Q: The target is an ACT domain-containing protein from Thermodesulfobacteriota.

Target sequence: MLIKISQCCKPVPGDEVIGFITTGVGISVHKATCPSLLATDPIRWVEVNWSGDIQGRHRTELFLRAEDRKNLLADISSLISSDDADVVEFSSRTTAENIAEFRVVLEITDRDHLQKLLVHLQQMPDMIEVRRR

Starting binder: SNSHKELKAKIKVLLQEIKDDILVAKRLIKKKGKKELRVARRIFRQIRKDARKIKRYVKKGRLSKKERKKTIRRLRRFLRKVRKLKRIVDNA

Predicted structure:
């Protein structure tokens, strides 16, 4: 039986999780609060725990909103790197009112690592919002 | 100070996660299905982990007396909501 981390909520060690029985022989692992999981038929939900059998890199997705300025992107990138997180995907756009929005997919080790990074990002002077997806 | 700000930010993140988790648990409990109630119990476990972390930050941090009191009051309100929800699950 193959147990894989889902792409929709990307749980990390420390998150409470629920397995979803896919067609065939697999189980996808979701956060217990995952909207995509919770929209499915509960008959397919199974209990799972973090173990060596769960396969996948520990990735998380962050949404950032900040007041745009010179070097904002570079400062965000430098902070993420200094907290030992690896950027997998990074996209940005500037919206009305000079607000920059960023979608960042990171590789991290666990929930404590992620929370430390969230705190540091929130402390940036121009940061308005940091959300985990 | 900077360490004071870091501590406040850590607590803010956890309180928001607890608030969101309570809402999800409430929706699951309303469905009253056996599997939904099991997932709600998993969410209560997550909330308890986060609450313990907040309590540790309050105890070892350098929050002012006012900030500590405000944080503990808000956490107690959330935990009271969780106790009500847990009672519903236990009696289902």
């Amino acid at each position: 039986m193959l147990i894989k981390i889902s792409q929709c909520c990307k749980p990390v060690p420390g998150d409470e999780v629920i397995g979803f029985i896919t067609t065939g022989v697999g189980i996808s692992v979701h956060k217990a609060t995952c909207p995509s999981l919770l929209a499915t038929d509960p008959i397919r939900w199974v209990e799972v725990n973090w173990s060596g059998d769960i396969q996948g890199r520990h990735r998380t997705e962050l949404f950032l909103r900040a007041e745009d300025r010179k070097n904002l992107l570079a400062d965000i990138s430098s902070l993420i790197s200094s907290d030992d997180a690896d950027v997998v995907e990074f996209s940005s756009r500037t919206t009305a009112e000079n607000i920059a929005e960023f979608r960042v997919v990171l590789e991290i080790t666990d929930r404590d690592h992620l929370q430390k990074l969230l705190v540091h990002l929130q402390q940036m002077p121009d940061m308005i919002e940091v959300r985990r997806r | 100070s900077n360490s004071h700000k870091e501590l406040k930010a850590k607590i803010k993140v956890l309180l928001q996660e607890i608030k969101d988790d309570i809402l999800v648990a409430k929706r699951l409990i309303k469905k009253k299905g056996k599997k939904e109630l099991r997932v709600a119990r998993r969410i209560f476990r997550q909330i308890r982990k986060d609450a313990r972390k907040i309590k540790r930050y309050v105890k070892k941090g350098r929050l002012s007396k006012k900030e500590r009191k405000k944080t503990i009051r808000r956490l107690r309100r959330f935990l009271r909501k969780v106790r009500k929800l847990k009672r519903i699950v236990d009696n289902a």

All structures and binding outcomes here are predicted, not measured.

What do I43K and K49R, in the binder's second helix, do?

A: They are predicted to impair binding severely. Binder I43 rested against target T33 and K49 formed a salt bridge with target E16, but the variant has no reliable placement. A charge at a nonpolar contact may be the problem, though the mutations are not separated.

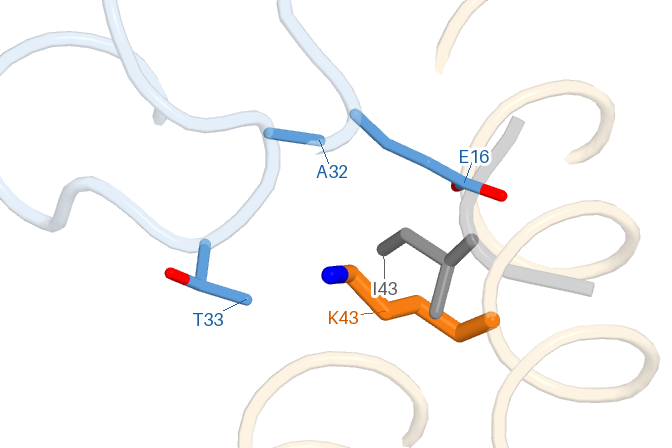
I43K near target E16, A32 and T33, with the old side chain gray, the new one orange and target residues blue. Here and below, any dashes link polar atoms that lie close in one sampled model; the text goes by what most predictions agree on, which may be fewer bonds.

Q: What about R38V, in the same helix?

A: This step is predicted to impair binding. The arginine only grazed target E47, while valine packs against target W45. That gain apparently fails to offset losses elsewhere, including binder K35's hydrogen bond to the W45 backbone.

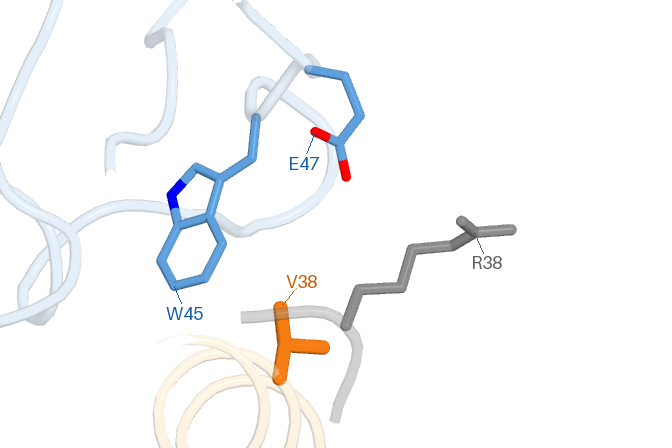
R38V beside target W45 and E47.

Q: And V13I in the first helix, with K35E in the second?

A: The pair is predicted to improve binding and becomes the current lead. The contacts do not explain why: binder I13 has no consistent partner, and E35 still lies against target P42 and W45 but loses the lysine's hydrogen bonds to the target backbone.

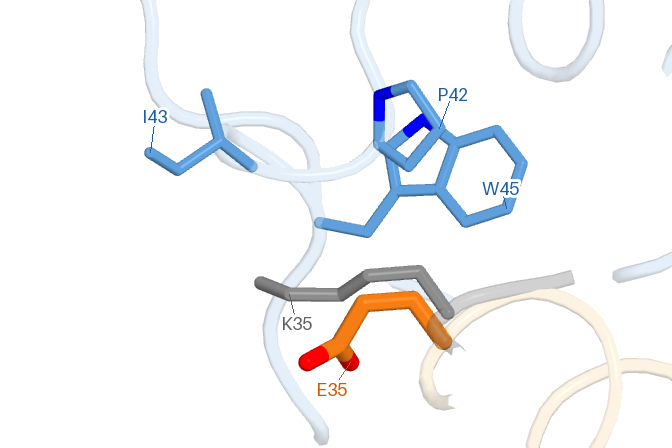
K35E with target P42, I43 and W45.

Q: How do R42Y and K49E fare in the second helix?

A: Predicted binding is badly impaired, with no dependable pose. Binder R42 formed salt bridges with target E16 and E47 and hydrogen bonds with N49 and the V48 backbone; binder K49 also paired with E16. Removing two positive charges and adding a negative one probably suits this acidic patch poorly.

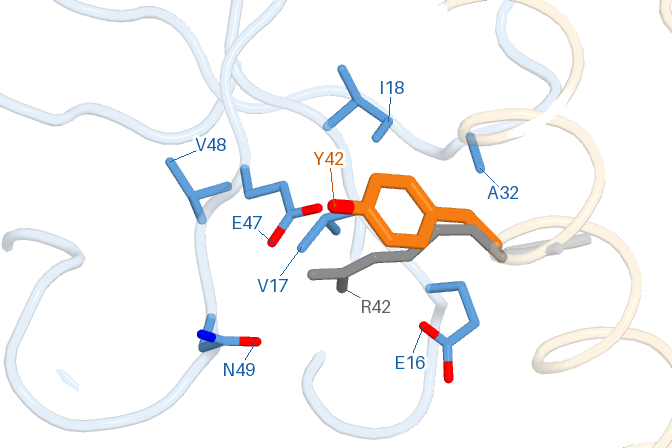
R42Y, overlaid on the earlier pose, among target E16, E47, V48 and N49.

Q: What happens with K53R and R56F, further along that helix?

A: They are predicted to impair binding sharply. Binder R53 gains a salt bridge with target D112 but also approaches target R111, so like charges may repel. Neither residue at binder position 56 holds a steady contact.

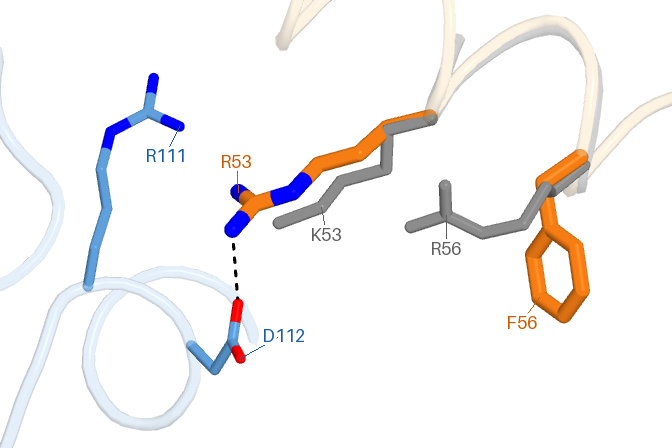
K53R and R56F with target R111 and D112.

Q: What does E36P do, early in the second helix?

A: It greatly impairs predicted binding. Proline keeps the packing against target P42 and W45, but the binder shifts, and its R42 loses the salt bridge to target E47. Proline's rigid backbone may reposition the helix in this particular sequence.

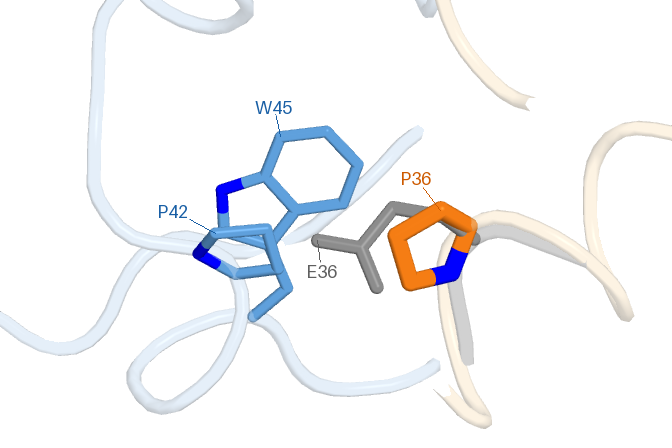
E36P against target P42 and W45.

Q: And K53H with R56K?

A: These are expected to impair binding. Histidine, like the lysine before it, only brushes target D112, and binder position 56 still has no regular partner. The contacts offer no clear cause.

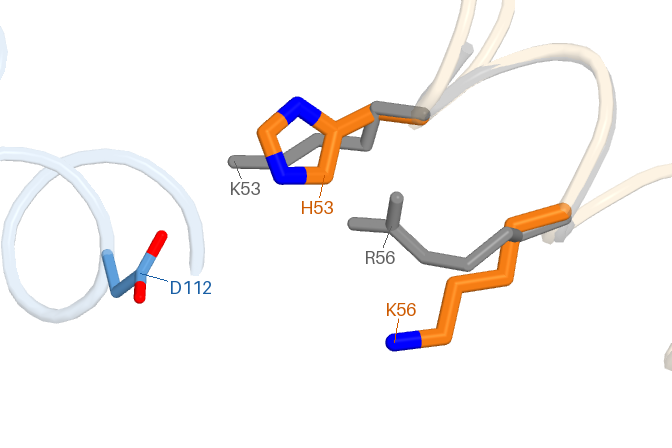
K53H and R56K with target D112.

Q: What about D21Q, in the first helix?

A: The prediction is a large impairment of binding. Both side chains scarcely reach target T33, and binder L14 gains packing on target Q115. A negative charge is removed, but the contacts leave the loss unexplained.

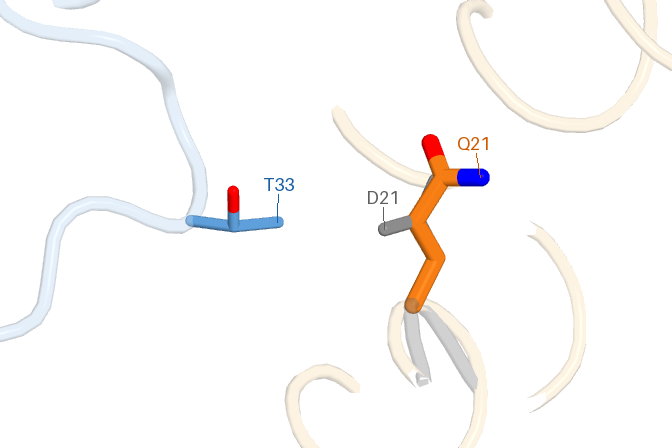
D21Q near target T33.

Q: How do R45N and Q46H fare, midway along the second helix?

A: They are predicted to impair binding heavily, leaving no trustworthy pose. Both original residues held target E16, R45 through a salt bridge and Q46 through a hydrogen bond to its backbone. Short, neutral asparagine and a stiff histidine ring probably cannot reproduce that grip.

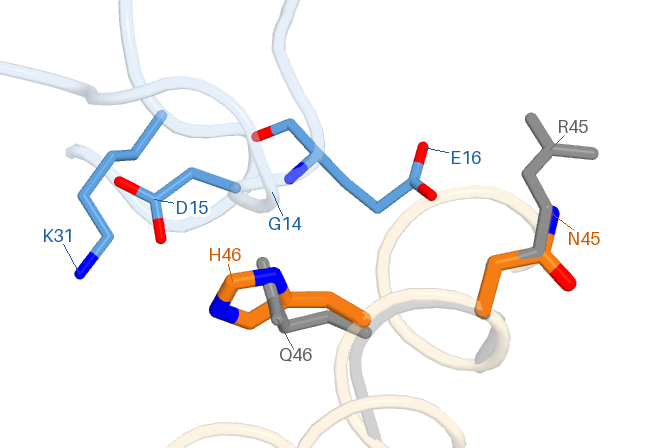
R45N and Q46H, overlaid on the earlier pose, near target G14, D15 and E16.

Q: What follows from K19L in the first helix and R42K in the second?

A: Modelled binding is impaired. Binder position 19 has no stable contact either way. K42 keeps target I18 and E47 but loses arginine's links to target E16, V48 and N49, plausibly because one amino group cannot span as many partners as a guanidinium group.

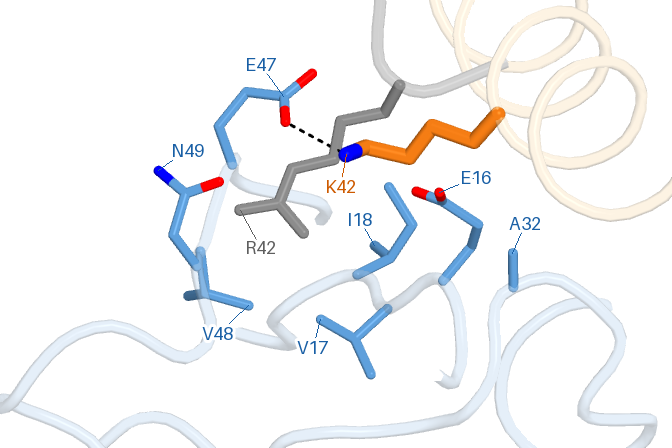
R42K among target E16, I18, E47, V48 and N49.

Q: And E35Y with V39Y, both in the second helix?

A: This step is predicted to impair binding drastically, and the binder cannot be placed with confidence. Its E35 lay on target P42 and W45, while V39 nestled among target I18, A32 and W45. Tyrosine may be too bulky for that pocket, though either mutation could be responsible.

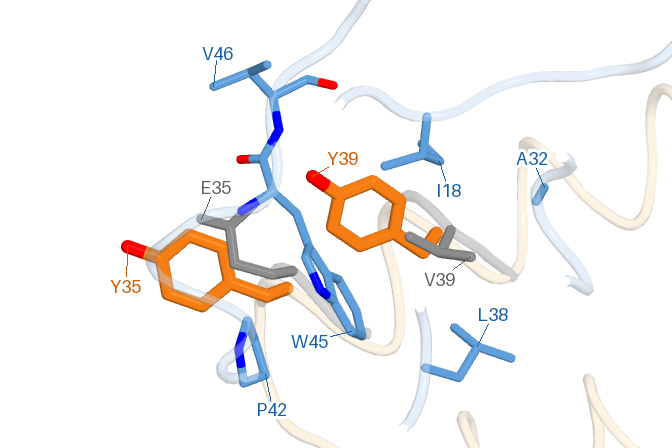
E35Y and V39Y, overlaid on the earlier pose, with target I18, A32, P42 and W45.

Q: What about R42V with Q46H?

A: Predicted binding is again greatly impaired, with no credible pose. Valine cannot make arginine's salt bridges or side-chain hydrogen bonds, and histidine may lose glutamine's hold on the target E16 backbone. Both steps containing Q46H fare badly, but neither isolates it.

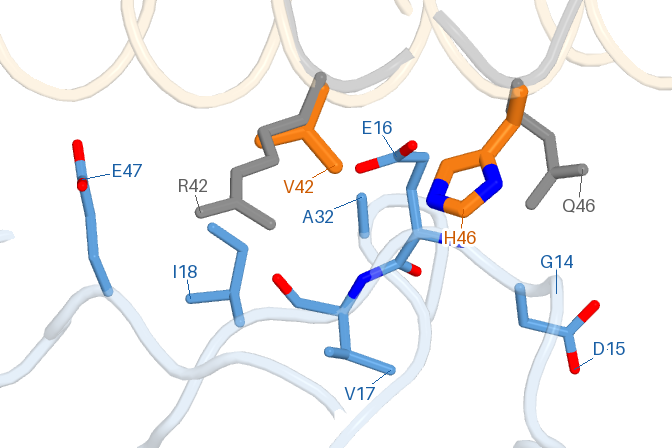
R42V and Q46H, overlaid on the earlier pose, near target E16, I18 and E47.

Q: What do E35K and R38F do?

A: They are predicted to improve binding, and both enter the current lead. The restored binder K35 again hydrogen-bonds to the backbone of target I43 and W45. F38 packs against target I18 and E47, where arginine made only glancing contact with E47. Backbone bonding and the broad aromatic ring may both contribute.

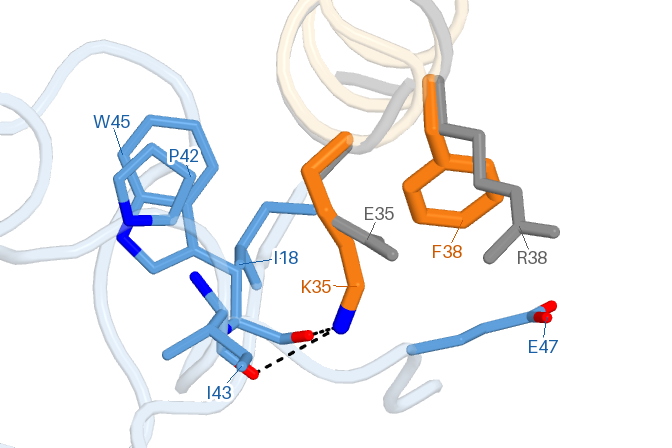
E35K and R38F with target I18, I43, W45 and E47.

Q: How about R42I and Y57S, in the second helix?

A: Predicted binding is about unchanged, so neither is kept. Binder I42 trades arginine's polar network for packing on target E16, I18 and A32, while S57 gives up a faint contact with target Q115. Nonpolar packing may compensate at position 42, at least with F38 nearby.

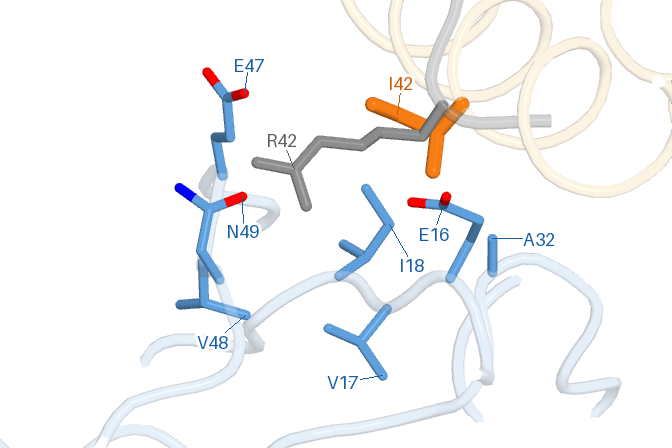
R42I among target E16, I18, A32 and E47.

Q: And K10M, in the first helix?

A: It is predicted to improve binding and joins the current lead. Lysine packed on target V119 and had a backbone hydrogen bond to Q115; methionine lies across target Q115, K116 and V119. Its flexible, uncharged chain seems to fit this helix surface better. Binder E17 and K53 also gain hydrogen bonds to Q115.

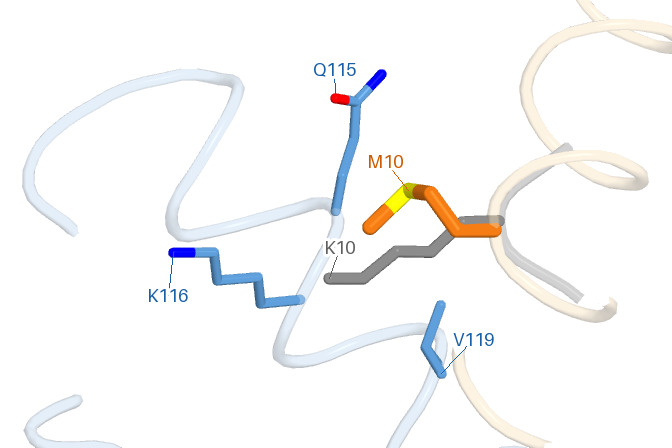
K10M against target Q115, K116 and V119.

Q: What comes of Q16R in the first helix, with K49R?

A: Computed binding holds roughly level, and the current lead stands. Binder R49 preserves the salt bridge to target E16. Binder position 16, previously without a steady partner, now brings a positive charge near target R131, with no evident net cost.

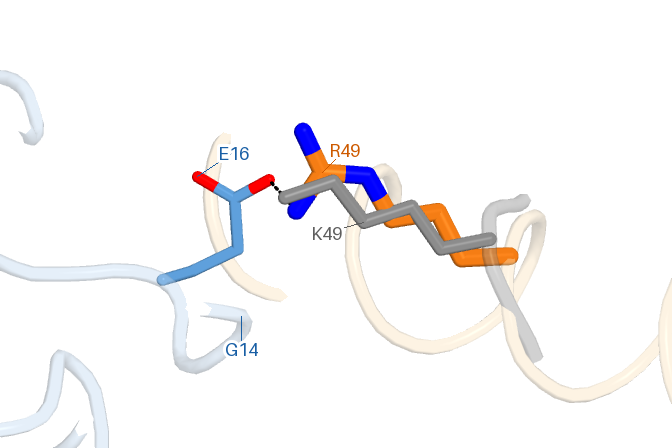
K49R beside target G14 and E16.

Q: What does the reversal I13V do?

A: It is predicted to impair binding. In the current lead, I13 packs against target L118, V119 and Q122, whereas valine just skims the latter two. Isoleucine's extra carbon probably supplies the reach, which suggests V13I also helped when paired with K35E.

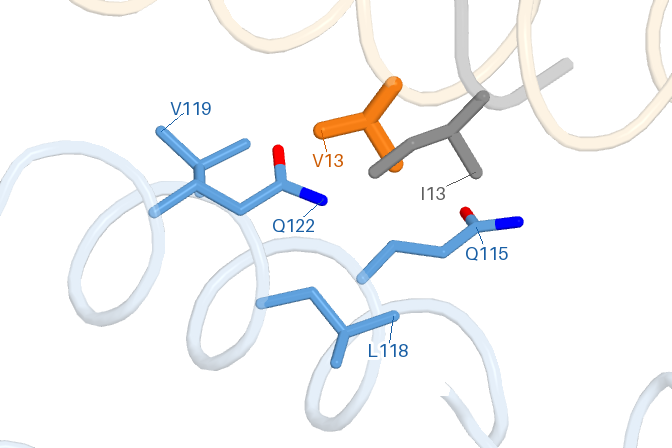
I13V facing target L118, V119 and Q122.

Q: And K31R in the first helix, with E36P?

A: Binding is predicted to stay much the same, and neither is carried forward. Binder R31 turns a marginal contact with target L38 into a hydrogen bond to its backbone and packs on target W45. P36 retains the contacts with target P42 and W45. Proline's earlier cost thus seems to depend on context, perhaps offset here by R31 or the mutations kept since.

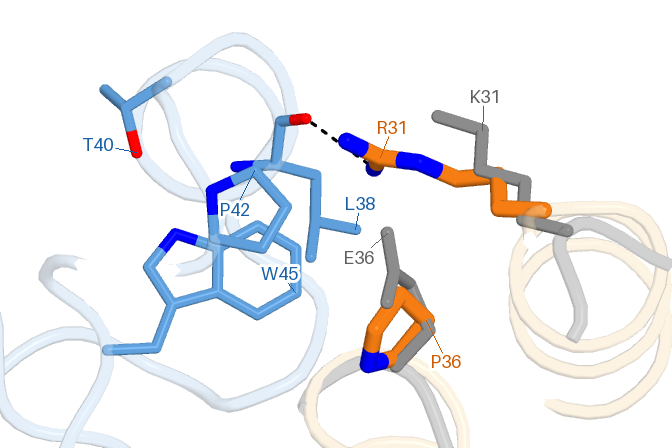
K31R and E36P with target L38, P42 and W45.

Q: Which design is best overall?

A: The one carrying K10M, V13I and R38F, with K35 restored. It is predicted to bind far better than the start.

Its sequence: SNSHKELKAMIKILLQEIKDDILVAKRLIKKKGKKELFVARRIFRQIRKDARKIKRYVKKGRLSKKERKKTIRRLRRFLRKVRKLKRIVDNA

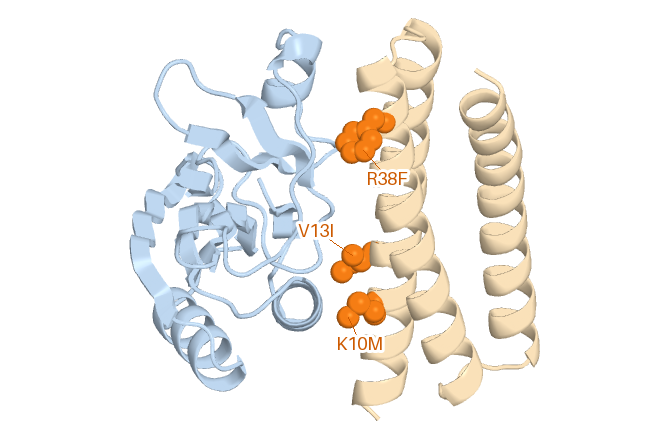
The whole final complex, with the target pale blue, the binder pale orange and side chains that differ from the start as orange spheres.

Q: What does this target want from a binder?

A: The predictions favor nonpolar side chains with enough reach on the binder's first helix, M10 and I13, against the target helix around V119. On the second helix they favor aromatic F38 and compact V39 by target I18, nonpolar I43 by target A32 and T33, and K35 bonding to the target backbone near W45.

Polar contacts complete the modelled interface. Binder R45, Q46 and K49 hold target E16; binder E17 and D50 pair with target R111; and binder K53 pairs with target D112. Binder R42 links target E47, V48 and N49, though isoleucine appears tolerable in one setting.

The predictions argue against D21Q and against valine at binder position 13 or 38, and proline at 36 is risky. Less certainly, since these mutations came in pairs, they discourage charge at 43, bulk at 39, replacing Q46 or K53, and removing the positive charges at 45 and 49.